Engineer: The target is a hydrogenase maturation protease from a Nitrososphaeria archaeon: MLLCKVFIEMVVGISKKLNQLKSLLNAFLEVDFTRYLKDIDFIKSRVFLREASRMSSKLLVLFIGNSLFKDDRIGLIVGEKLKPILEGEGFQVEVLDKSGLSLIDYIEGRELVIIVDSIITSEHQVGEVINVDLDKLESYSVWSPHYMGVPETLKVMEELGIPKPEKLYVIGIEVTDVYTISEEISKELEERLDEISSKVYEMIKSKLYK

The starting design is a 74-residue minibinder: MSLVEQANYAKMVARKTVETGDPKDLKSFLKLMKMFKVDVDKARAAGEIEKADDFEKFYNQAMKLYHAADDIIN

The two are predicted to dock like this:
């Protein structure tokens, strides 16, 4: 009898802590900093001081990643592998390890922009290469920390009269871990790197004939 | 890495930490928030006071979450 009461109180106490933790998590996830993407004195200054020398082609492939966050490095690795091939085929290729650069600086005035990055949807197999539908990504931060700003960036470009790309596509590579601080990608991704790179290349080329 | 980008990483790491209960994820969350705080202080020193205040509130929420998770995991 006494042992049953102690056990029940332990279970109730653990449940209370878990409920509080989930409540704190939900409140934390809902904090919105979109206003700091739109309050862009830096971008406004950049527009007045813009340098046209960044553009060497109307066709841009932009590989995005972060070398500090495990599988978030996959876009950088694929990008370095495909860069010489794609450049030989008339694309400008940029491989961007997150450094705080404005997406606007790269995509302004392009005919075609293809962004390649990692995503976590939990709806696809690890390493699957996916054409990401931007219309479904208004809550972008759920899938990737990098894409939380793509729809907002396009809105800012429109508000400031900055020429948006005529076509913009996002290619996602399904991963599982972009939150562990490590310079090594998951072994599964590493072992399939050639397959993933080939699928990304094929999907990039498919955008030329649309 | 901008404060907005760091905040988004922090949200992803926090969600993973709560989902897994893994002490490694908890350590990663704390490490990321310590880096974040340094950049909040830099923004404040650079005169971006309103921005720094908003991100410091986010940092304080992160630390409450960290301690609640730490209490359960460890």
């Amino acid at each position: 009898m006494l042992l049953c009461k102690v056990f029940i109180e332990m279970v109730v106490g653990i449940s209370k802590k878990l409920n509080q933790l989930k409540s704190l998590l939900n409140a934390f996830l809902e904090v919105d900093f979109t206003r700091y993407l739109k309050d862009i004195d830096f971008i406004k200054s950049r527009v007045f001081l813009r340098e046209a020398s960044r553009m060497s082609s109307k066709l841009l492939v932009l590989f995005i990643g972060n070398s500090l966050f495990k599988d978030d490095r996959i876009g950088l690795i694929v990008g370095e592998k495909l860069k010489p091939i794609l450049e030989g085929e008339g694309f400008q290729v940029e491989v961007l390890d997150k450094s705080g650069l404005s997406l606007i600086d790269y995509i302004e005035g392009r005919e075609l922009v293809i962004i390649v990055d990692s995503i976590i949807t939990s709806e696809h197999q690890v390493g699957e290469v996916i054409n990401v539908d931007l219309d479904k990504l208004e809550s972008y931060s759920v899938w990737s920390p990098h894409y939380m700003g793509v729809p907002e960036t396009l809105k800012v470009m429109e508000e400031l009269g900055i020429p948006k790309p005529e076509k913009l596509y996002v290619i996602g590579i399904e991963v599982t871990d972009v939150y562990t601080i490590s310079e090594e990608i998951s072994k599964e991704l590493e072992e399939r790197l050639d397959e993933i790179s080939s699928k990304v290349y094929e999907m990039i080329k498919s955008k030329l004939y649309k | 890495m901008s404060l907005v980008e760091q905040a988004n990483y922090a949200k992803m790491v926090a969600r993973k930490t709560v989902e897994t209960g893994d002490p490694k994820d908890l350590k990663s969350f704390l490490k990321l928030m310590k880096m974040f705080k340094v950049d909040v202080d830099k923004a404040r020193a650079a005169g971006e006071i309103e921005k720094a205040d908003d991100f410091e509130k986010f940092y304080n929420q992160a630390m409450k979450l960290y301690h609640a998770a730490d209490d359960i995991i460890n």

Where does it sit?

Analyst: Binder helices 1 and 3 cover a hydrophobic stretch of the target that includes Leu21, Leu25, Phe28, Phe33 and Tyr36. Helices 1 and 2 reach target loops bearing Phe69, Pro145 and Tyr179. All structures and binding effects here are computed, not measured.

Engineer: Is the effect of the binder edits Val13Leu+Ile72Gln on affinity positive, negative, or null?

Analyst: Null, as predicted, so the starting design remains the current lead. Leu13 in helix 1 rests on target Tyr179 as valine does. In helix 3, Ile72 touches target Lys17, Leu18 and Leu21, while the polar glutamine keeps only Leu21, apparently at little cost.

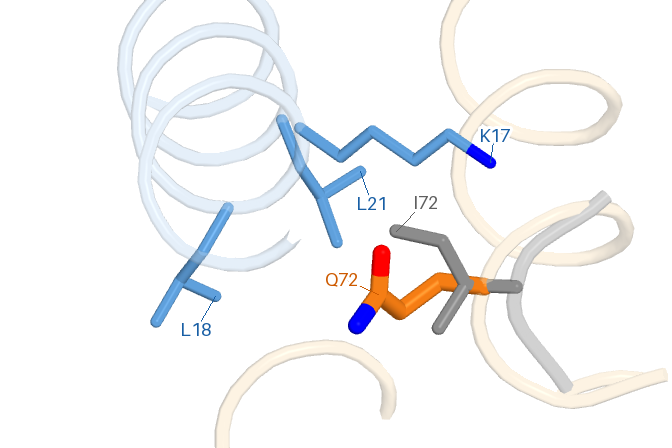
Ile72Gln beside target Lys17, Leu18 and Leu21, with the old side chain gray, the new one orange and target residues blue. Each close-up shows one of several predicted models, with close polar atoms joined by dashes; a bond that most other predictions lack is treated as absent in the text.

Engineer: Is the Ala10Lys+Lys16Ile+Phe58Tyr mutant a stronger binder?

Analyst: No, it's predicted to be far weaker, with no reliable bound structure. In the current lead, Ala10 and Phe58 both lie against target Phe28, and Lys16 hydrogen-bonds to target Tyr179. Adding a charge and a hydroxyl at a hydrophobic patch may hurt, as may losing that bond, but the effects can't be separated.

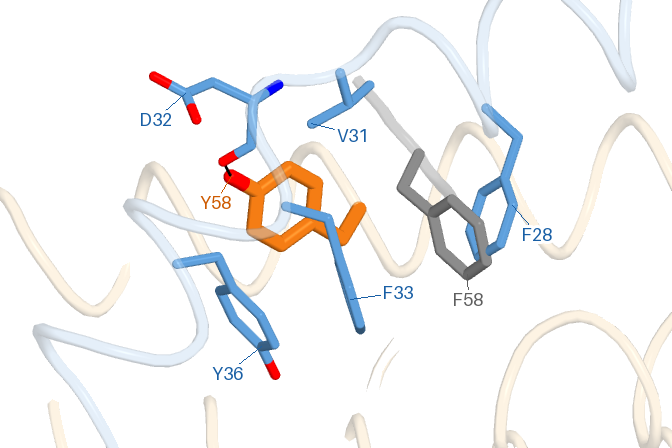
Phe58Tyr with target Phe28, Val31 and Phe33.

Engineer: What would you expect from Lys11Trp+Ala69Ile?

Analyst: Expect much weaker binding, likely. The mutant can't be placed with confidence. Binder Lys11 lies along target Phe28 and Leu29 and hydrogen-bonds to the backbone of Leu29 and Val31, an arrangement a bulky indole probably can't copy. Binder Ala69 only grazes target Leu21, though isoleucine there could also contribute.

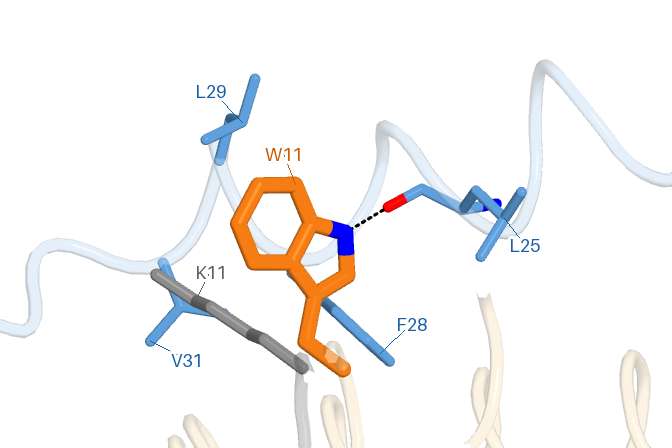
Lys11Trp with target Phe28, Leu29 and Val31.

Engineer: Is the effect of Lys51Arg+Asp71Thr positive, negative, or null?

Analyst: Null, by prediction, so neither helix 3 edit is kept. Arg51 leans on target Tyr36 just as lysine does. Thr71 gives up the aspartate's salt bridge to target Lys17, which suggests that this charge pair is dispensable.

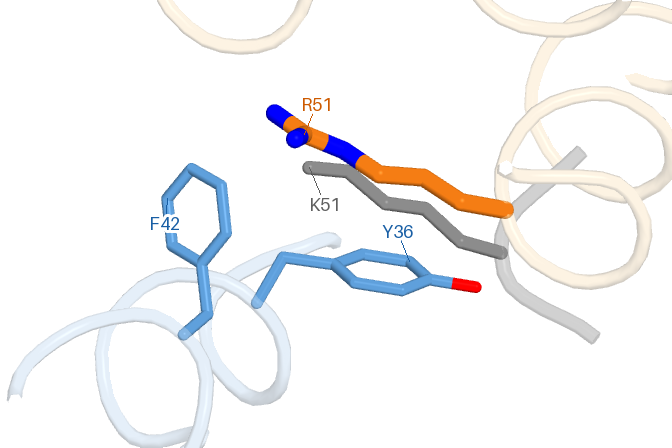
Lys51Arg with target Tyr36 and Phe42.

Engineer: Does Tyr9Thr+Asp54Val bind more strongly?

Analyst: No, it's modelled as weaker. Binder Tyr9 hydrogen-bonds to target Asn66, Asp72 and His146, whereas the short threonine holds no stable contact. Val54 touches target Phe33 and Tyr36 but forfeits the aspartate's salt bridge to Arg35 and hydrogen bond to Tyr36. Binder Ala10 also leaves target Phe28. Either set of lost polar bonds could explain the decline.

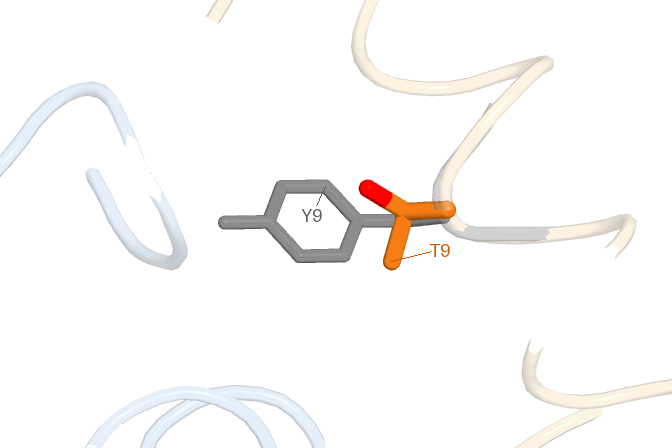
Tyr9Thr, with the old binder laid onto the new pose and no target residue near enough to draw.

Engineer: What should I expect from Phe58Val+Ala69Met?

Analyst: Probably weaker binding, and the prediction offers no dependable pose. Binder Phe58 sits among target Phe28, Val31 and Phe33, and valine may shrink that contact while offering nothing in exchange. The longer Met69, near target Leu21, could equally be responsible.

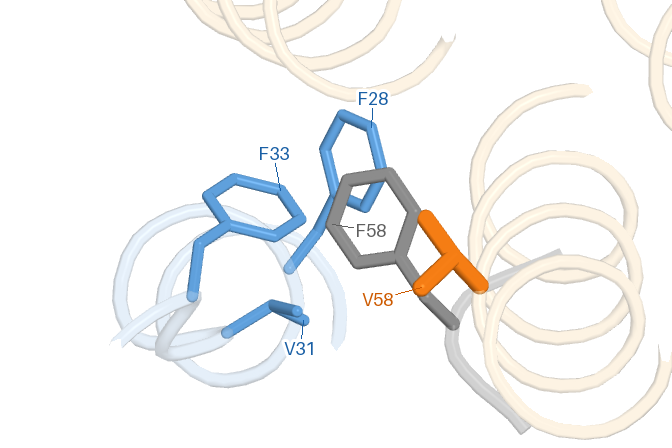
Phe58Val with target Phe28, Val31 and Phe33.

Engineer: Is Tyr9Arg+Lys51Met positive, negative, or null for affinity?

Analyst: Positive in the prediction, and it becomes the current lead. Arg9 stays against target Phe69 and Pro145, trading tyrosine's hydrogen bonds for a salt bridge with Asp72 and a hydrogen bond to the Val178 backbone. Met51 keeps the contact with target Tyr36. The new charge pair plausibly helps, though neither edit appears alone. The gain comes despite binder Glu5 approaching the like-charged target Asp72 and binder Ala10 easing off target Phe28.

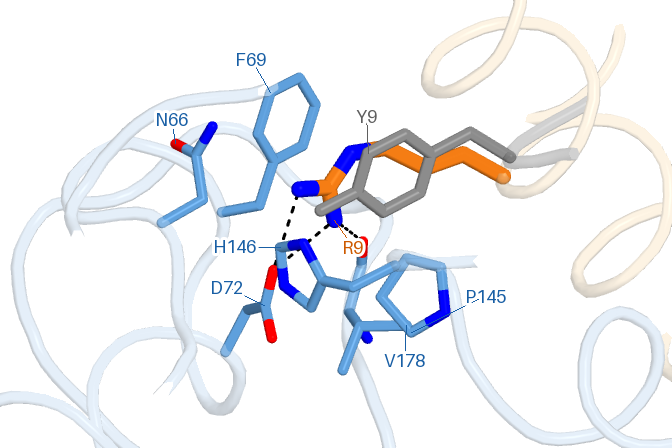
Tyr9Arg with target Phe69, Asp72, Pro145 and Val178.

Engineer: Is Ala7Ser+Arg9Leu+Ala10Pro a stronger binder?

Analyst: No, it's computed to be far weaker, and its placement is uncertain. Leucine can't form Arg9's salt bridge with target Asp72, and proline probably distorts helix 1 because it lacks a backbone amide hydrogen. Ser7 adds a hydroxyl where alanine meets target Phe33, but its share is unknown.

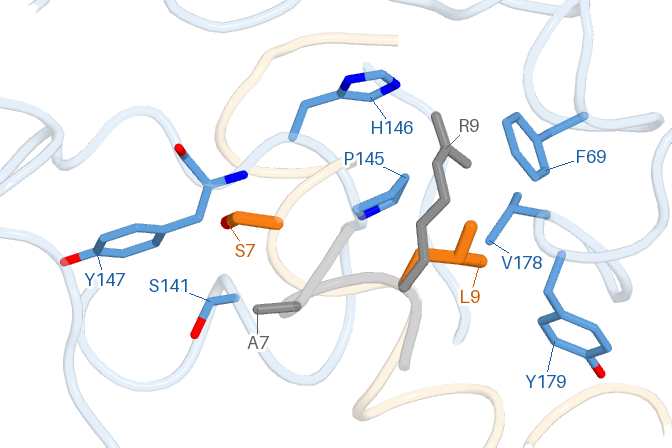
Arg9Leu and Ala7Ser laid onto the earlier design's pose, with target Phe69, Pro145 and Val178.

Engineer: What would you expect if Ala7Ile+Phe58Glu were applied?

Analyst: Expect roughly unchanged binding, so the current lead stands. Binder position 7 shifts from target Phe33 to Phe28. Glu58 abandons the ring's hydrophobic contacts for a salt bridge with target Arg35, which binder Phe55 now touches too. Binder Lys11 loses its bonds to the target backbone, and Met51 leaves target Tyr36. The gains and losses may cancel.

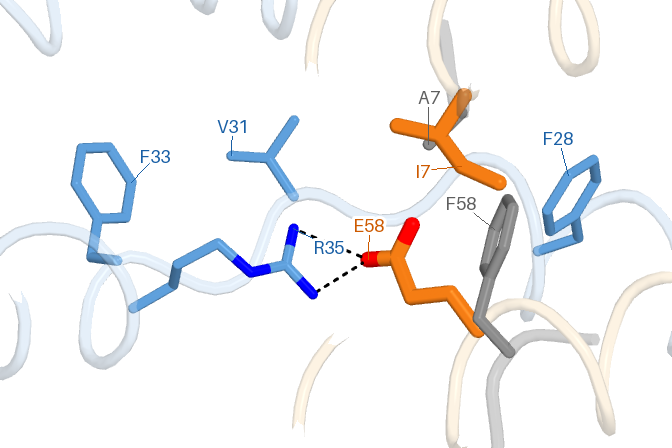
Phe58Glu and Ala7Ile with target Phe28, Phe33 and Arg35.

Engineer: Which way does Ala7Ser+Asp25Leu move affinity, if at all?

Analyst: Upward, by prediction, making this the current lead. Asp25 in helix 2 hardly reaches target Tyr179, while leucine settles against it, plausibly a better partner for an aromatic ring. Ser7 retains the contact with target Phe33, so I suspect leucine matters more, without proof. Elsewhere, binder Met12 gains target Tyr179, Ala10 regains target Phe28, and Asn8 moves from target Pro145 to Tyr147. Binder Glu5 clears target Asp72, while Lys11 loses its bond to target Leu29.

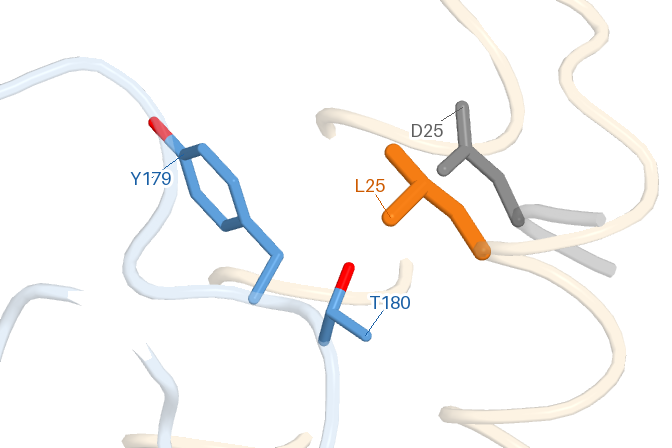
Asp25Leu with target Tyr179 and Thr180.

Engineer: Is the Met12Ser+Ala14Asp mutant stronger?

Analyst: No, predicted binding is much weaker, with no trustworthy pose. In helix 1 of the current lead, Met12 spans target Ser144, Pro145 and Tyr179, and Ala14 faces target Phe28. Serine probably falls short of those loops, while aspartate would press a charge against a hydrophobic surface.

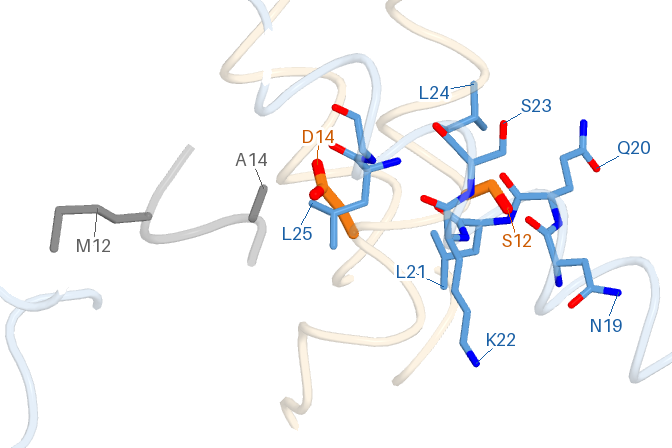
Met12Ser and Ala14Asp laid onto the earlier design's pose, with target Leu21, Leu24 and Leu25.

Engineer: What would you expect of Met1Leu+Phe55Met against the target?

Analyst: Expect weaker binding, likely. At the binder's tip, Met1 rests on target Phe69, but leucine merely brushes Asn66. Met55 keeps the phenylalanine's contact with target Phe33 and drops Tyr36, so a ring may fit better there. Binder Leu3 and Val4 gain contacts, but Asn8 and Arg15 lose packing, and Ser28 loses its hydrogen bond to the target Tyr179 backbone.

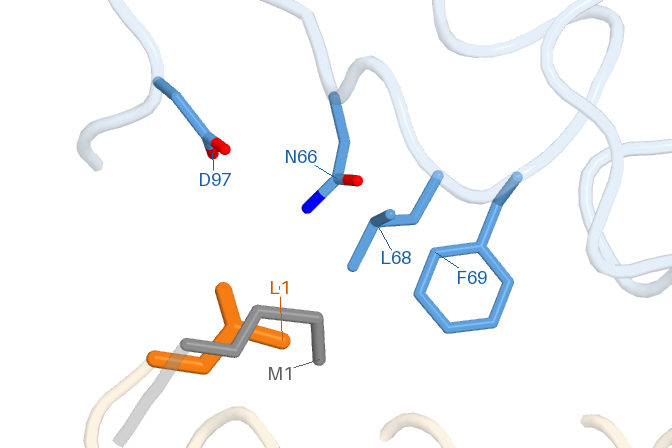
Met1Leu with target Asn66, Leu68 and Phe69.

Engineer: Is the effect of Lys16Arg+Ala62Met positive, negative, or null?

Analyst: Null as modelled, and neither edit carries forward. Arg16 still lies on target Tyr179, and Met62 on target Phe28, so there seems to be room for a flexible chain in place of alanine. Binder Ser28 and Asp71 gain some packing, while Val4 loses target Phe33.

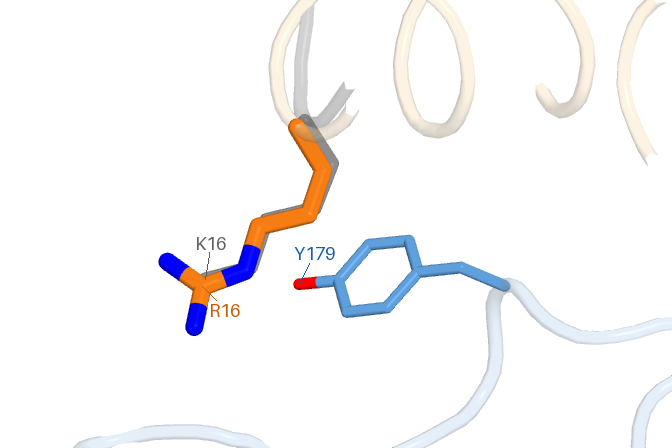
Lys16Arg with target Tyr179.

Engineer: Does Lys11Phe+Met12Thr+Ala62Val make a stronger binder?

Analyst: No, a far weaker one is predicted, without a credible bound arrangement. Phenylalanine can't supply Lys11's hydrogen bond to the target Val31 backbone, and threonine lacks Met12's reach toward target Pro145 and Tyr179. Branched Val62 might also fit target Phe28 less easily than alanine or methionine. Any of these could contribute.

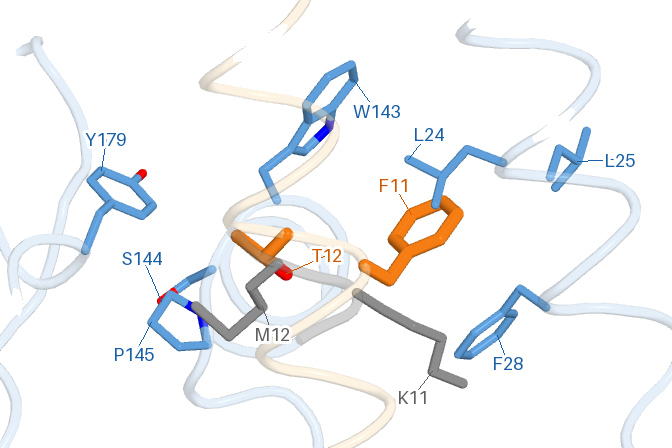
Met12Thr and Lys11Phe with target Phe28, Ser144, Pro145 and Tyr179.

Engineer: What should I expect from Met12Asp+Ile72Val?

Analyst: Expect weaker binding, probably. Asp12 touches target Trp143 and Tyr179 but loses methionine's contacts with Ser144 and Pro145. Binder Asn8 and Ala10 also part from target Tyr147 and Phe28, respectively. Val72 keeps all of isoleucine's partners, making the short, charged residue at 12 the likelier cause.

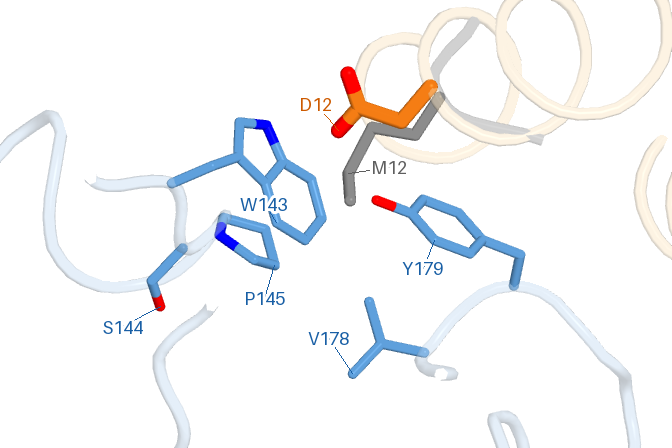
Met12Asp with target Trp143, Ser144, Pro145 and Tyr179.

Engineer: Is Arg15Gln+Phe55Tyr+Leu65Ile positive, negative, or null?

Analyst: Positive for predicted affinity, so it becomes the current lead. Gln15 stays on target Leu29, Tyr55 keeps a ring against target Phe33 and Tyr36, and Ile65 holds target Leu24 and Phe28 while releasing Leu25. These contacts don't explain the gain. A subtle resettling might: binder Val4, Gln61 and Ala69 pick up target Tyr147, Phe28 and Leu21, respectively, although binder Ala10 loses target Phe28.

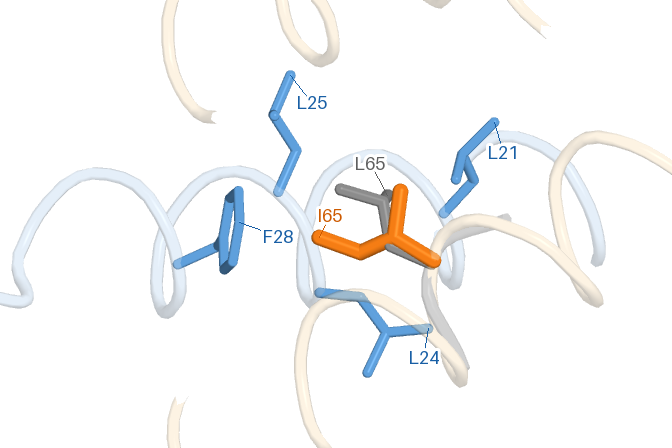
Leu65Ile with target Leu21, Leu24, Leu25 and Phe28.

Engineer: Which design is best overall?

Analyst: That one, which carries Ala7Ser+Tyr9Arg+Arg15Gln+Asp25Leu+Lys51Met+Phe55Tyr+Leu65Ile. It is predicted to bind far better than the starting design, with a confidently modelled interface.

Its sequence is: MSLVEQSNRAKMVAQKTVETGDPKLLKSFLKLMKMFKVDVDKARAAGEIEMADDYEKFYNQAMKIYHAADDIIN

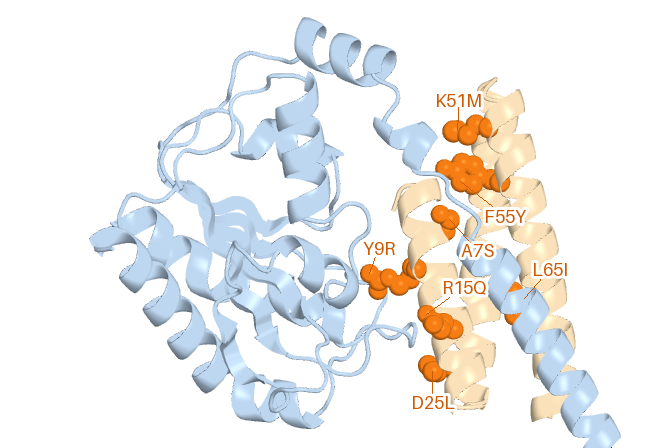
The final complex, with the target pale blue, the binder pale orange and side chains that differ from the start as orange spheres.

Engineer: So what does this target want from a binder?

Analyst: At the target's loops, the predictions favor arginine at binder position 9 to pair with target Asp72, a long nonpolar methionine at 12 across target Pro145 and Tyr179, and leucine at 25 against that same tyrosine. Along the hydrophobic stretch, they favor lysine at binder 11, which both packs and bonds to the target backbone, alanines at 10 and 14, and an aromatic ring at 55. The best design also retains Asp54 opposite target Arg35 and Phe58 against target Phe28, although Glu58 is tolerated alongside Ile7. Binder positions 13, 51, 71 and 72 look more forgiving.

Because the edits come in groups, each preference is an inference. The mutants that fare poorly in the predictions suggest avoiding shorter side chains at 9 or 12, aromatics at 11, charges at 10 or 14, and proline within helix 1.